Designing a minibinder against a Salinicoccus hemerythrin-domain protein

The target was the hemerythrin HHE cation binding domain-containing protein from Salinicoccus.

Target sequence: MVGPALRKFDSHKAIHDAGLGGAKERIEGMRGLLEKKEYAHLAEEVDSFIEFVEGKIIVHADTEEEENGLYTVAVKNDPGLHDKVQHLIRDHDIMRIIAGKMKDEIRREDPDYQQLIDFANSVIIVNEIHSRDEEEALLEK

Starting binder sequence: DSAVEAEIDRLEAEPTTVESLAAAIEKLKAILNRYLSGSGGADSEERERIIYKLRKALRDLWDRLGDELEKEYNEEYAEEEQQ

All structures were modeled, and every statement about binding is a prediction drawn from those models, not a measurement.

The first mutant, Y52W with W62Y and L65P, ranked far worse than the starting design, which remained the parent sequence. Binder Trp62 had lain against target Ala18, Gly21 and Gly22, with Leu65 also on that alanine. The mutant had no reliable modeled placement, possibly because proline disrupted the binder's third helix, which carried the interface.

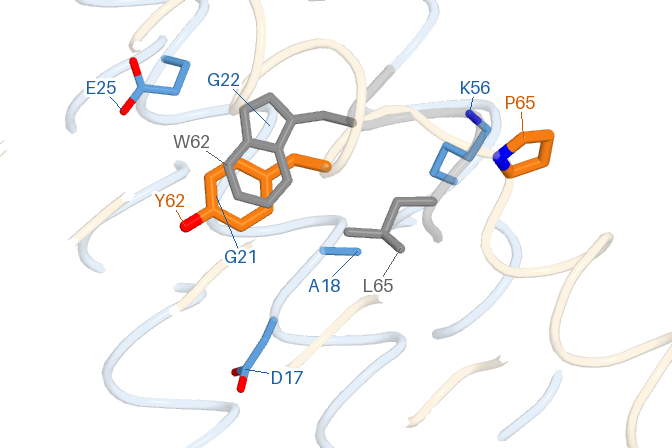
W62Y and L65P near target Ala18, Gly21 and Gly22, with old side chains gray, new ones orange and target residues blue. In every panel, a dashed line is a polar contact in that particular model; the description keeps to bonds found in a majority of the models.

With D63Q, L65Q and Y77R, predicted affinity decreased sharply. No dependable complex emerged, but the changes removed the charge pairing binder Asp63 with target Arg26, and may have caused repulsion by putting arginine where Tyr77 had met target Pro4 and Lys8.

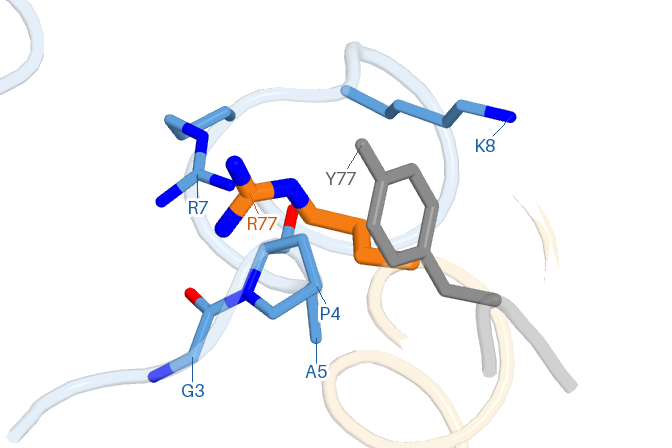
Y77R overlaid on the parent pose, near target Pro4, Arg7 and Lys8.

L65F, E70W and Y77L came out far behind in the prediction. Binder Leu65 had rested on target Ala18, and binder Glu70 on target Leu6 and Ile15. Larger rings may have crowded these sites, though the mutant's position was too uncertain to tell.

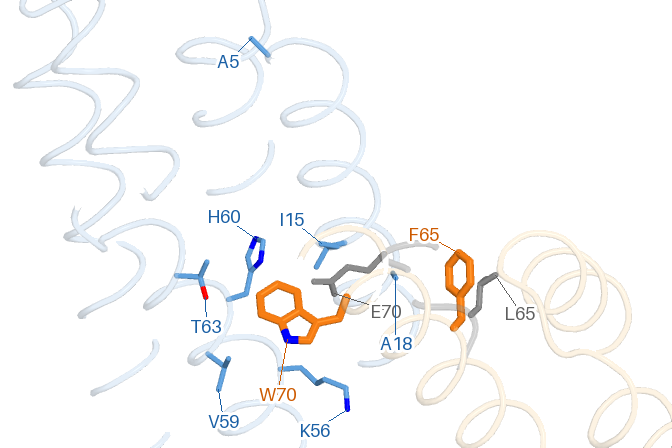
E70W and L65F near target Ile15, Ala18 and His60.

Y52V, K56D and L69F were computed to be highly unfavorable, with no trustworthy binding mode. Valine probably could not replace binder Tyr52 against target Leu33, His41 and Glu45, while Asp56 put an acid near target Glu44 and Glu45. Binder Leu69 had sat against target Ala14 and Ile15.

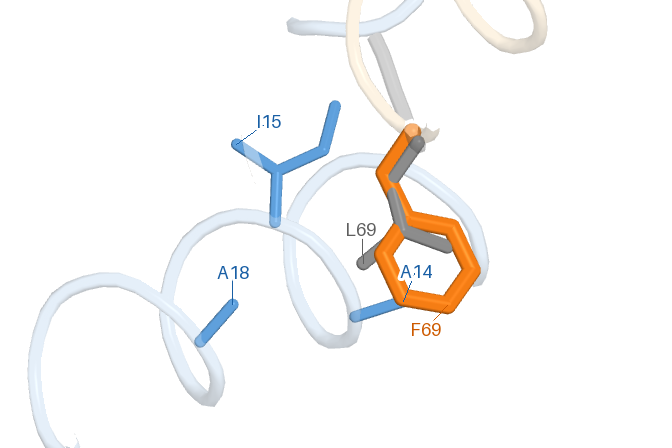
L69F overlaid on the parent pose, near target Ala14, Ile15 and Ala18.

The mutant carrying R55M, L58K and Y77H ranked far worse. Binder Arg55 had formed a salt bridge with target Glu25, which binder Leu58 also touched. Lys58 offered a replacement positive charge, but the mutant could not be placed with confidence.

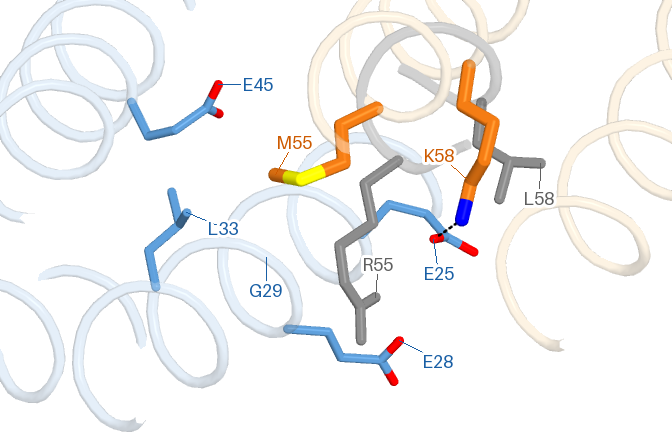
R55M and L58K near target Glu25, Glu28 and Gly29.

R55Y, W62N and Y73T greatly decreased predicted affinity and left the complex poorly defined. Besides removing the Arg55 charge, they put small polar side chains where binder rings had covered target Gly21, Gly22, Ala5 and Ser11, probably sacrificing buried surface.

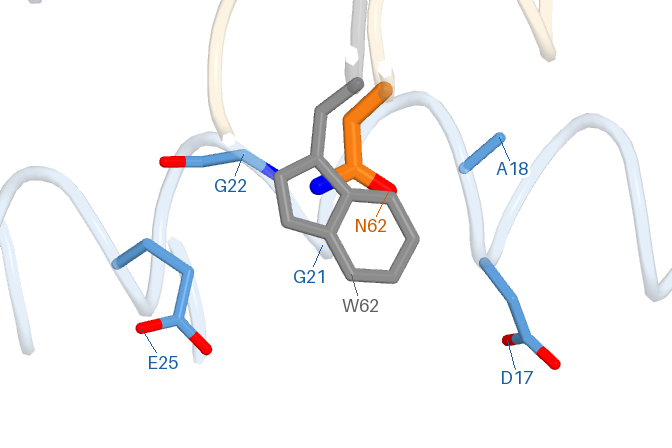
W62N near target Ala18, Gly21 and Gly22.

L32V, L58I and E70R fell far behind in the prediction. Binder Leu32, on the second helix, had only grazed target Glu25, while Leu58 leaned on it. Valine and isoleucine suit helices less well than leucine, but without a credible pose the cause stayed unclear.

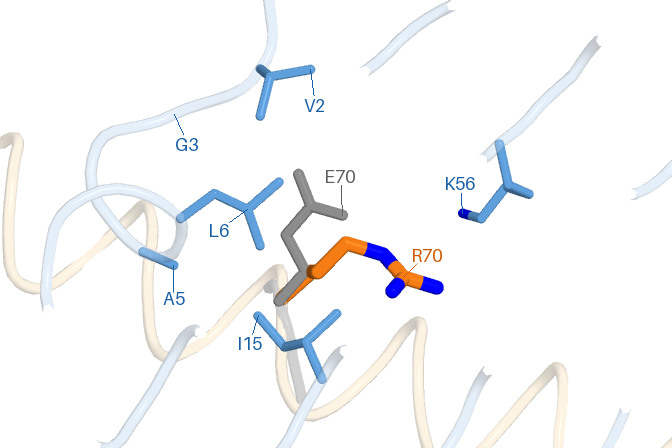
E70R overlaid on the parent pose, near target Leu6, Ile15 and Lys56.

D67E, Y73F and E80S ranked worse. Binder Glu67 preserved the salt bridge to target Lys56, Phe73 added target Ala14 to its contacts, and Ser80 lost a marginal contact with target Lys8. These small differences did not clearly explain the decline.

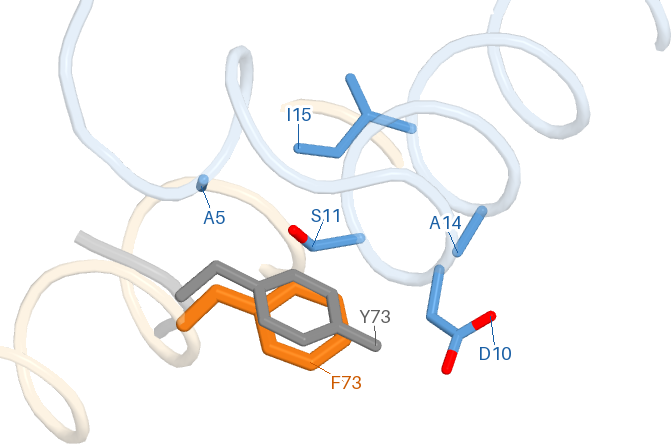
Y73F near target Ala5, Ser11 and Ala14.

For R55K, L58Y and N74L, predicted affinity decreased steeply, and the placement was unreliable. Binder Asn74 had hydrogen-bonded to the backbone of target Ala5, which a leucine side chain cannot do, and the other changes altered both residues facing target Glu25.

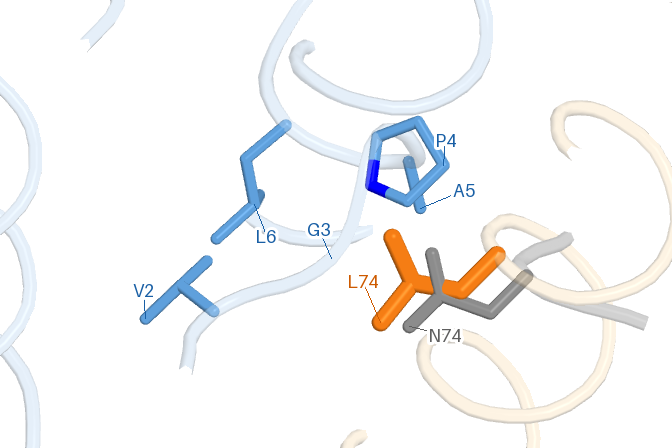
N74L overlaid on the parent pose, near target Gly3, Pro4 and Ala5.

Y52W, R59L and L65V were computed to be strongly unfavorable. Leucine removed binder Arg59's like charge beside target Arg26, but also its means of pairing with target Glu45. No convincing complex was available to separate this from the other changes.

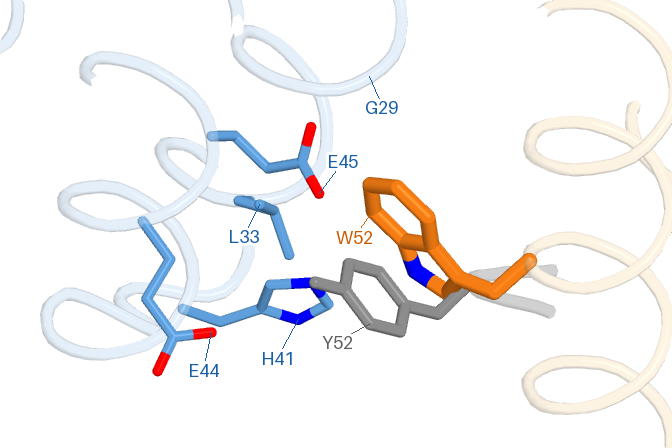
Y52W near target Leu33, His41 and Glu45.

R59Q, W62Y and G66F ranked better, and this mutant became the parent sequence. Binder Gly66 had hardly reached the target, whereas Phe66 contacted target Ile15, Ala18, Gly19, Lys56 and His60, plausibly filling empty space. Neutral Gln59 stayed against target Arg26 without the like charge and hydrogen-bonded to target Glu45 and Ser48. Tyr62 kept a flat ring over target Gly21 and Gly22, where the lack of side chains leaves the helix exposed. No change could be credited alone.

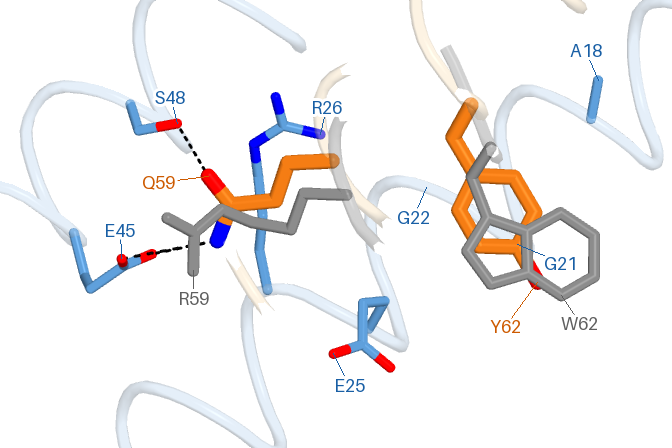
W62Y and R59Q near target Gly21, Gly22, Arg26 and Glu45.

Y73F with Y77M left predicted affinity essentially unchanged, and the mutant was not kept. Binder Phe73 retained the tyrosine's contacts with target Lys8, His12 and Ile15 but not Ser11, while Met77 only brushed target Lys8. The hydroxyl at binder position 73 appeared dispensable here.

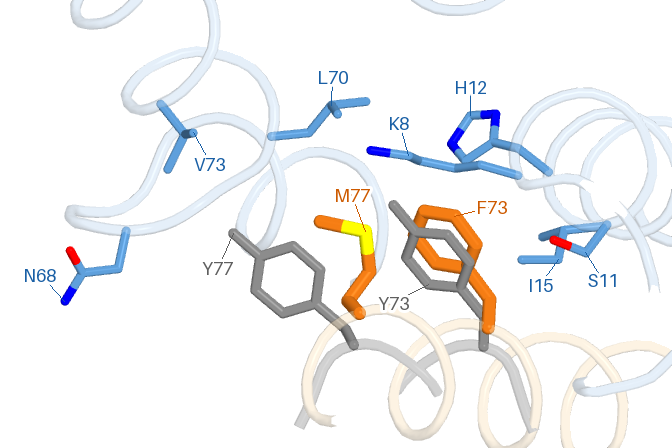
Y73F and Y77M near target Lys8, His12 and Ile15.

D63S, E76A and Y77M came out ahead in the prediction, and all were carried forward. Binder Ser63 replaced a salt bridge to target Arg26 with a hydrogen bond. Ala76 nestled against target Arg7 and Lys8, while binder Glu79 took over Glu76's salt bridge to that arginine. Met77, like the tyrosine, met target Lys8. The small, helix-friendly alanine may have allowed a closer fit, though it was not tested alone.

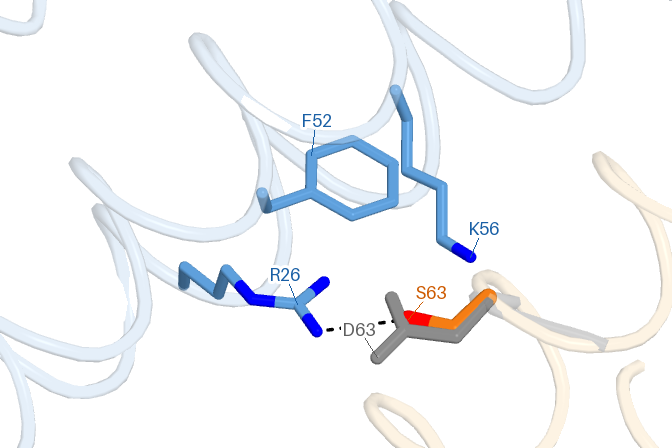
D63S near target Arg26, Phe52 and Lys56.

With E48W and Y73F, predicted affinity increased, giving a new parent sequence. Binder Trp48 gave up a salt bridge to target Lys36 but lay against both that lysine and target Leu33. Phe73 lost a hydrogen bond to target His12, yet stayed beside it and reached target His60 and Leu70. Broader nonpolar contact probably outweighed the polar losses. Since Y73F had earlier appeared in a neutral mutant, the gain may have depended on Trp48 or on the altered background.

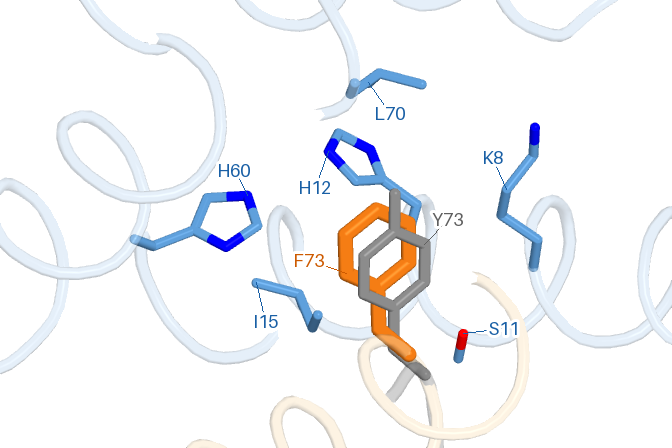
Y73F near target His12, Ile15, His60 and Leu70.

L58K and E70K ranked about level with the parent sequence and were not adopted. Binder Lys58 added a salt bridge to target Glu25, and Lys70 hydrogen-bonded to target Thr63 as well as His60. The cost of desolvating and ordering flexible lysines may have offset these additions.

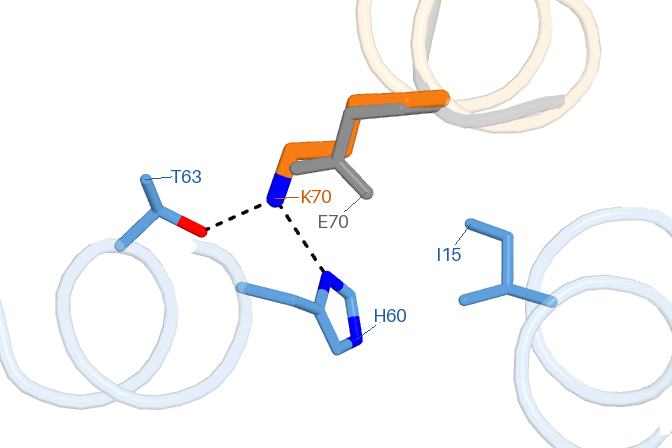
E70K near target Ile15, His60 and Thr63.

L58Y, E79Q and E81L were computed to be unfavorable. Binder Tyr58 still met target Glu25 and Leu81 gained a hold on target Asn68, but Gln79 lost the glutamate's contact with target Pro4 and salt bridge to Arg7. That charge pair was a plausible cause, although binder Gln59 and Phe73 also lost contacts.

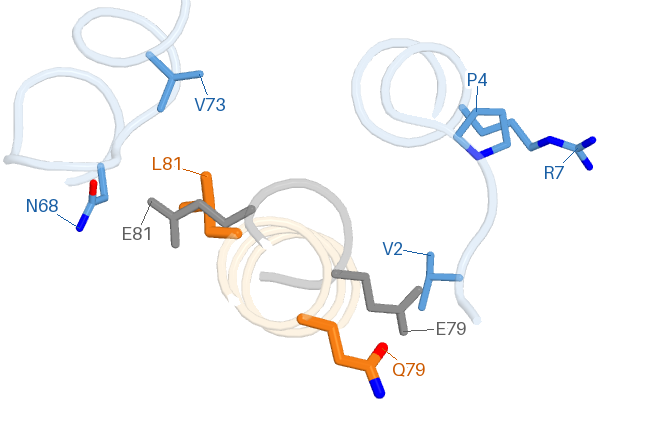
E79Q and E81L near target Pro4, Arg7 and Asn68.

Q59W, E70Y and F73T ranked far worse. Binder Trp59 touched target Gly22, Arg26 and Phe52 but lacked the glutamine's hydrogen bonds, and Thr73 scarcely reached the surface that Phe73 had covered. Tyr70 kept the hydrogen bond to target His60, so the other changes seemed likelier causes.

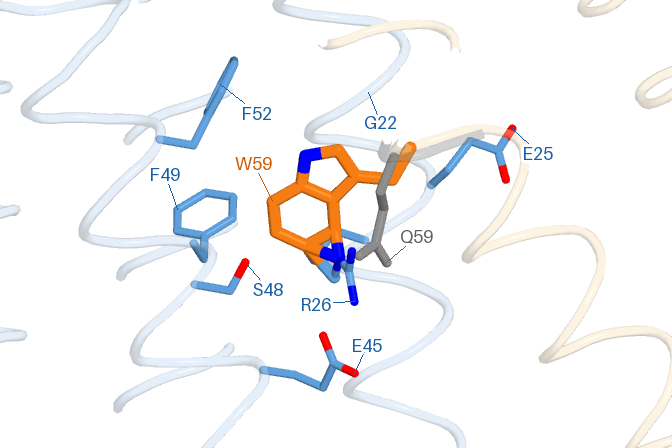
Q59W near target Gly22, Arg26, Glu45 and Phe52.

After L32Y, R55A and M77Y, predicted affinity decreased greatly. Binder Tyr32 remained peripheral, Ala55 lost the salt bridge to target Glu25, and Tyr77 kept target Lys8 but not the methionine's contacts with Gly69 and Leu70. Losses near both ends of the interface probably contributed.

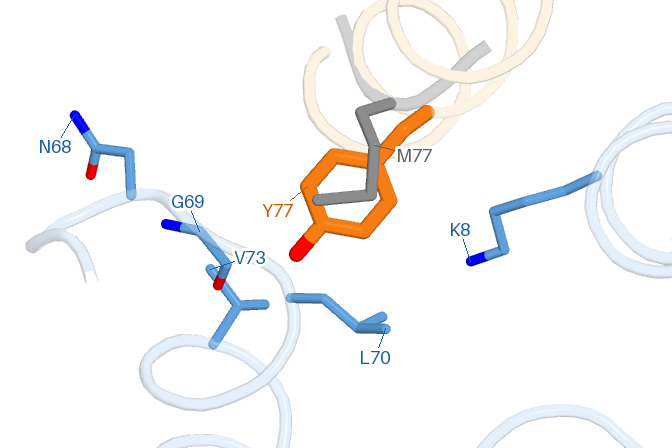
M77Y near target Lys8, Gly69 and Leu70.

W48E, Q59R and F73Y, which restored starting residues, came out behind in the prediction. Binder Glu48 no longer reached target Leu33, and Tyr73 lost target His60 and Leu70. Arg59 regained its salt bridge to target Glu45, but binder Lys56 lost its own, and a positive charge again sat beside target Arg26.

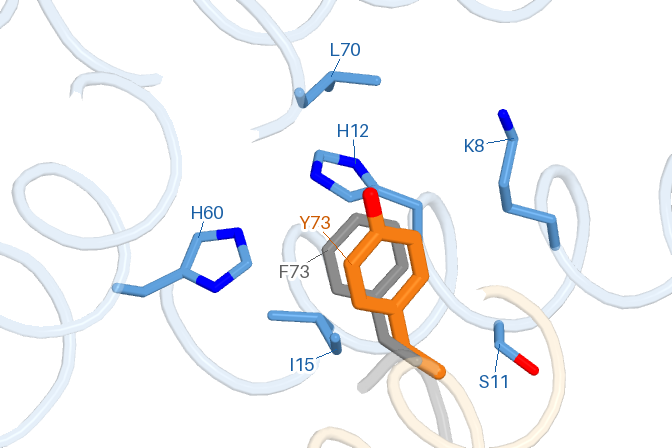
F73Y near target Ser11, His12, His60 and Leu70.

The best design overall was the mutant that introduced E48W and Y73F, which also carried R59Q, W62Y, D63S, G66F, E76A and Y77M. It ranked far better than the start, and its interface was modeled with confidence.

Final binder sequence: DSAVEAEIDRLEAEPTTVESLAAAIEKLKAILNRYLSGSGGADSEERWRIIYKLRKALQDLYSRLFDELEKEFNEAMAEEEQQ

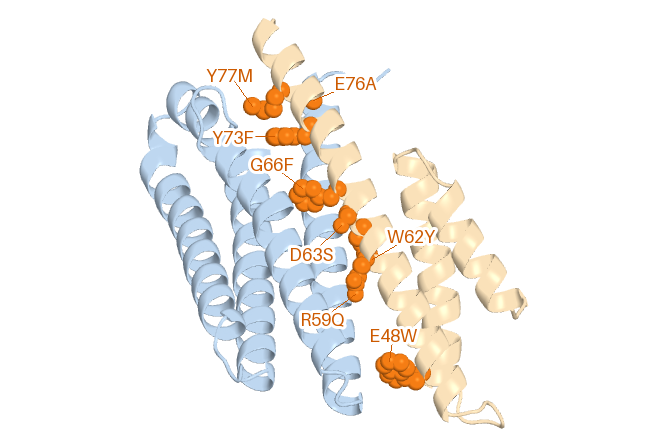
The final complex, with the target pale blue, the binder pale orange and side chains that differ from the start as orange spheres.

The predictions favored one long binder helix with nonpolar side chains spread along it, although every change was assessed alongside others. At its center, Tyr62 covered target Gly21 and Gly22, while Phe66 and Phe73 both met target Ile15 and His60, flanked by binder Leu65 and Leu69. Toward the ends, Trp48 lay on target Leu33 and Lys36, small Ala76 fitted against target Pro4, Arg7 and Lys8, and flexible Met77 reached target Gly69 and Leu70.

Beside target Arg26, the predictions favored the neutral hydrogen-bonding residues Gln59 and Ser63. Elsewhere, the best design used complementary charges: binder Arg55 with target Glu25, binder Lys56 with target Glu45, binder Asp67 with target Lys56, and binder Glu75, Glu79 and Glu80 with target Arg7 or Lys8. Changes to avoid in the binder, judging from the mutants that ranked worse, included proline within the helix, replacement of Arg55 or Leu65, loss of the charge at 79, small polar residues at 62 or 73, and leucine or tryptophan at 59. Extra polar contacts from lysines at 58 and 70 brought no predicted gain.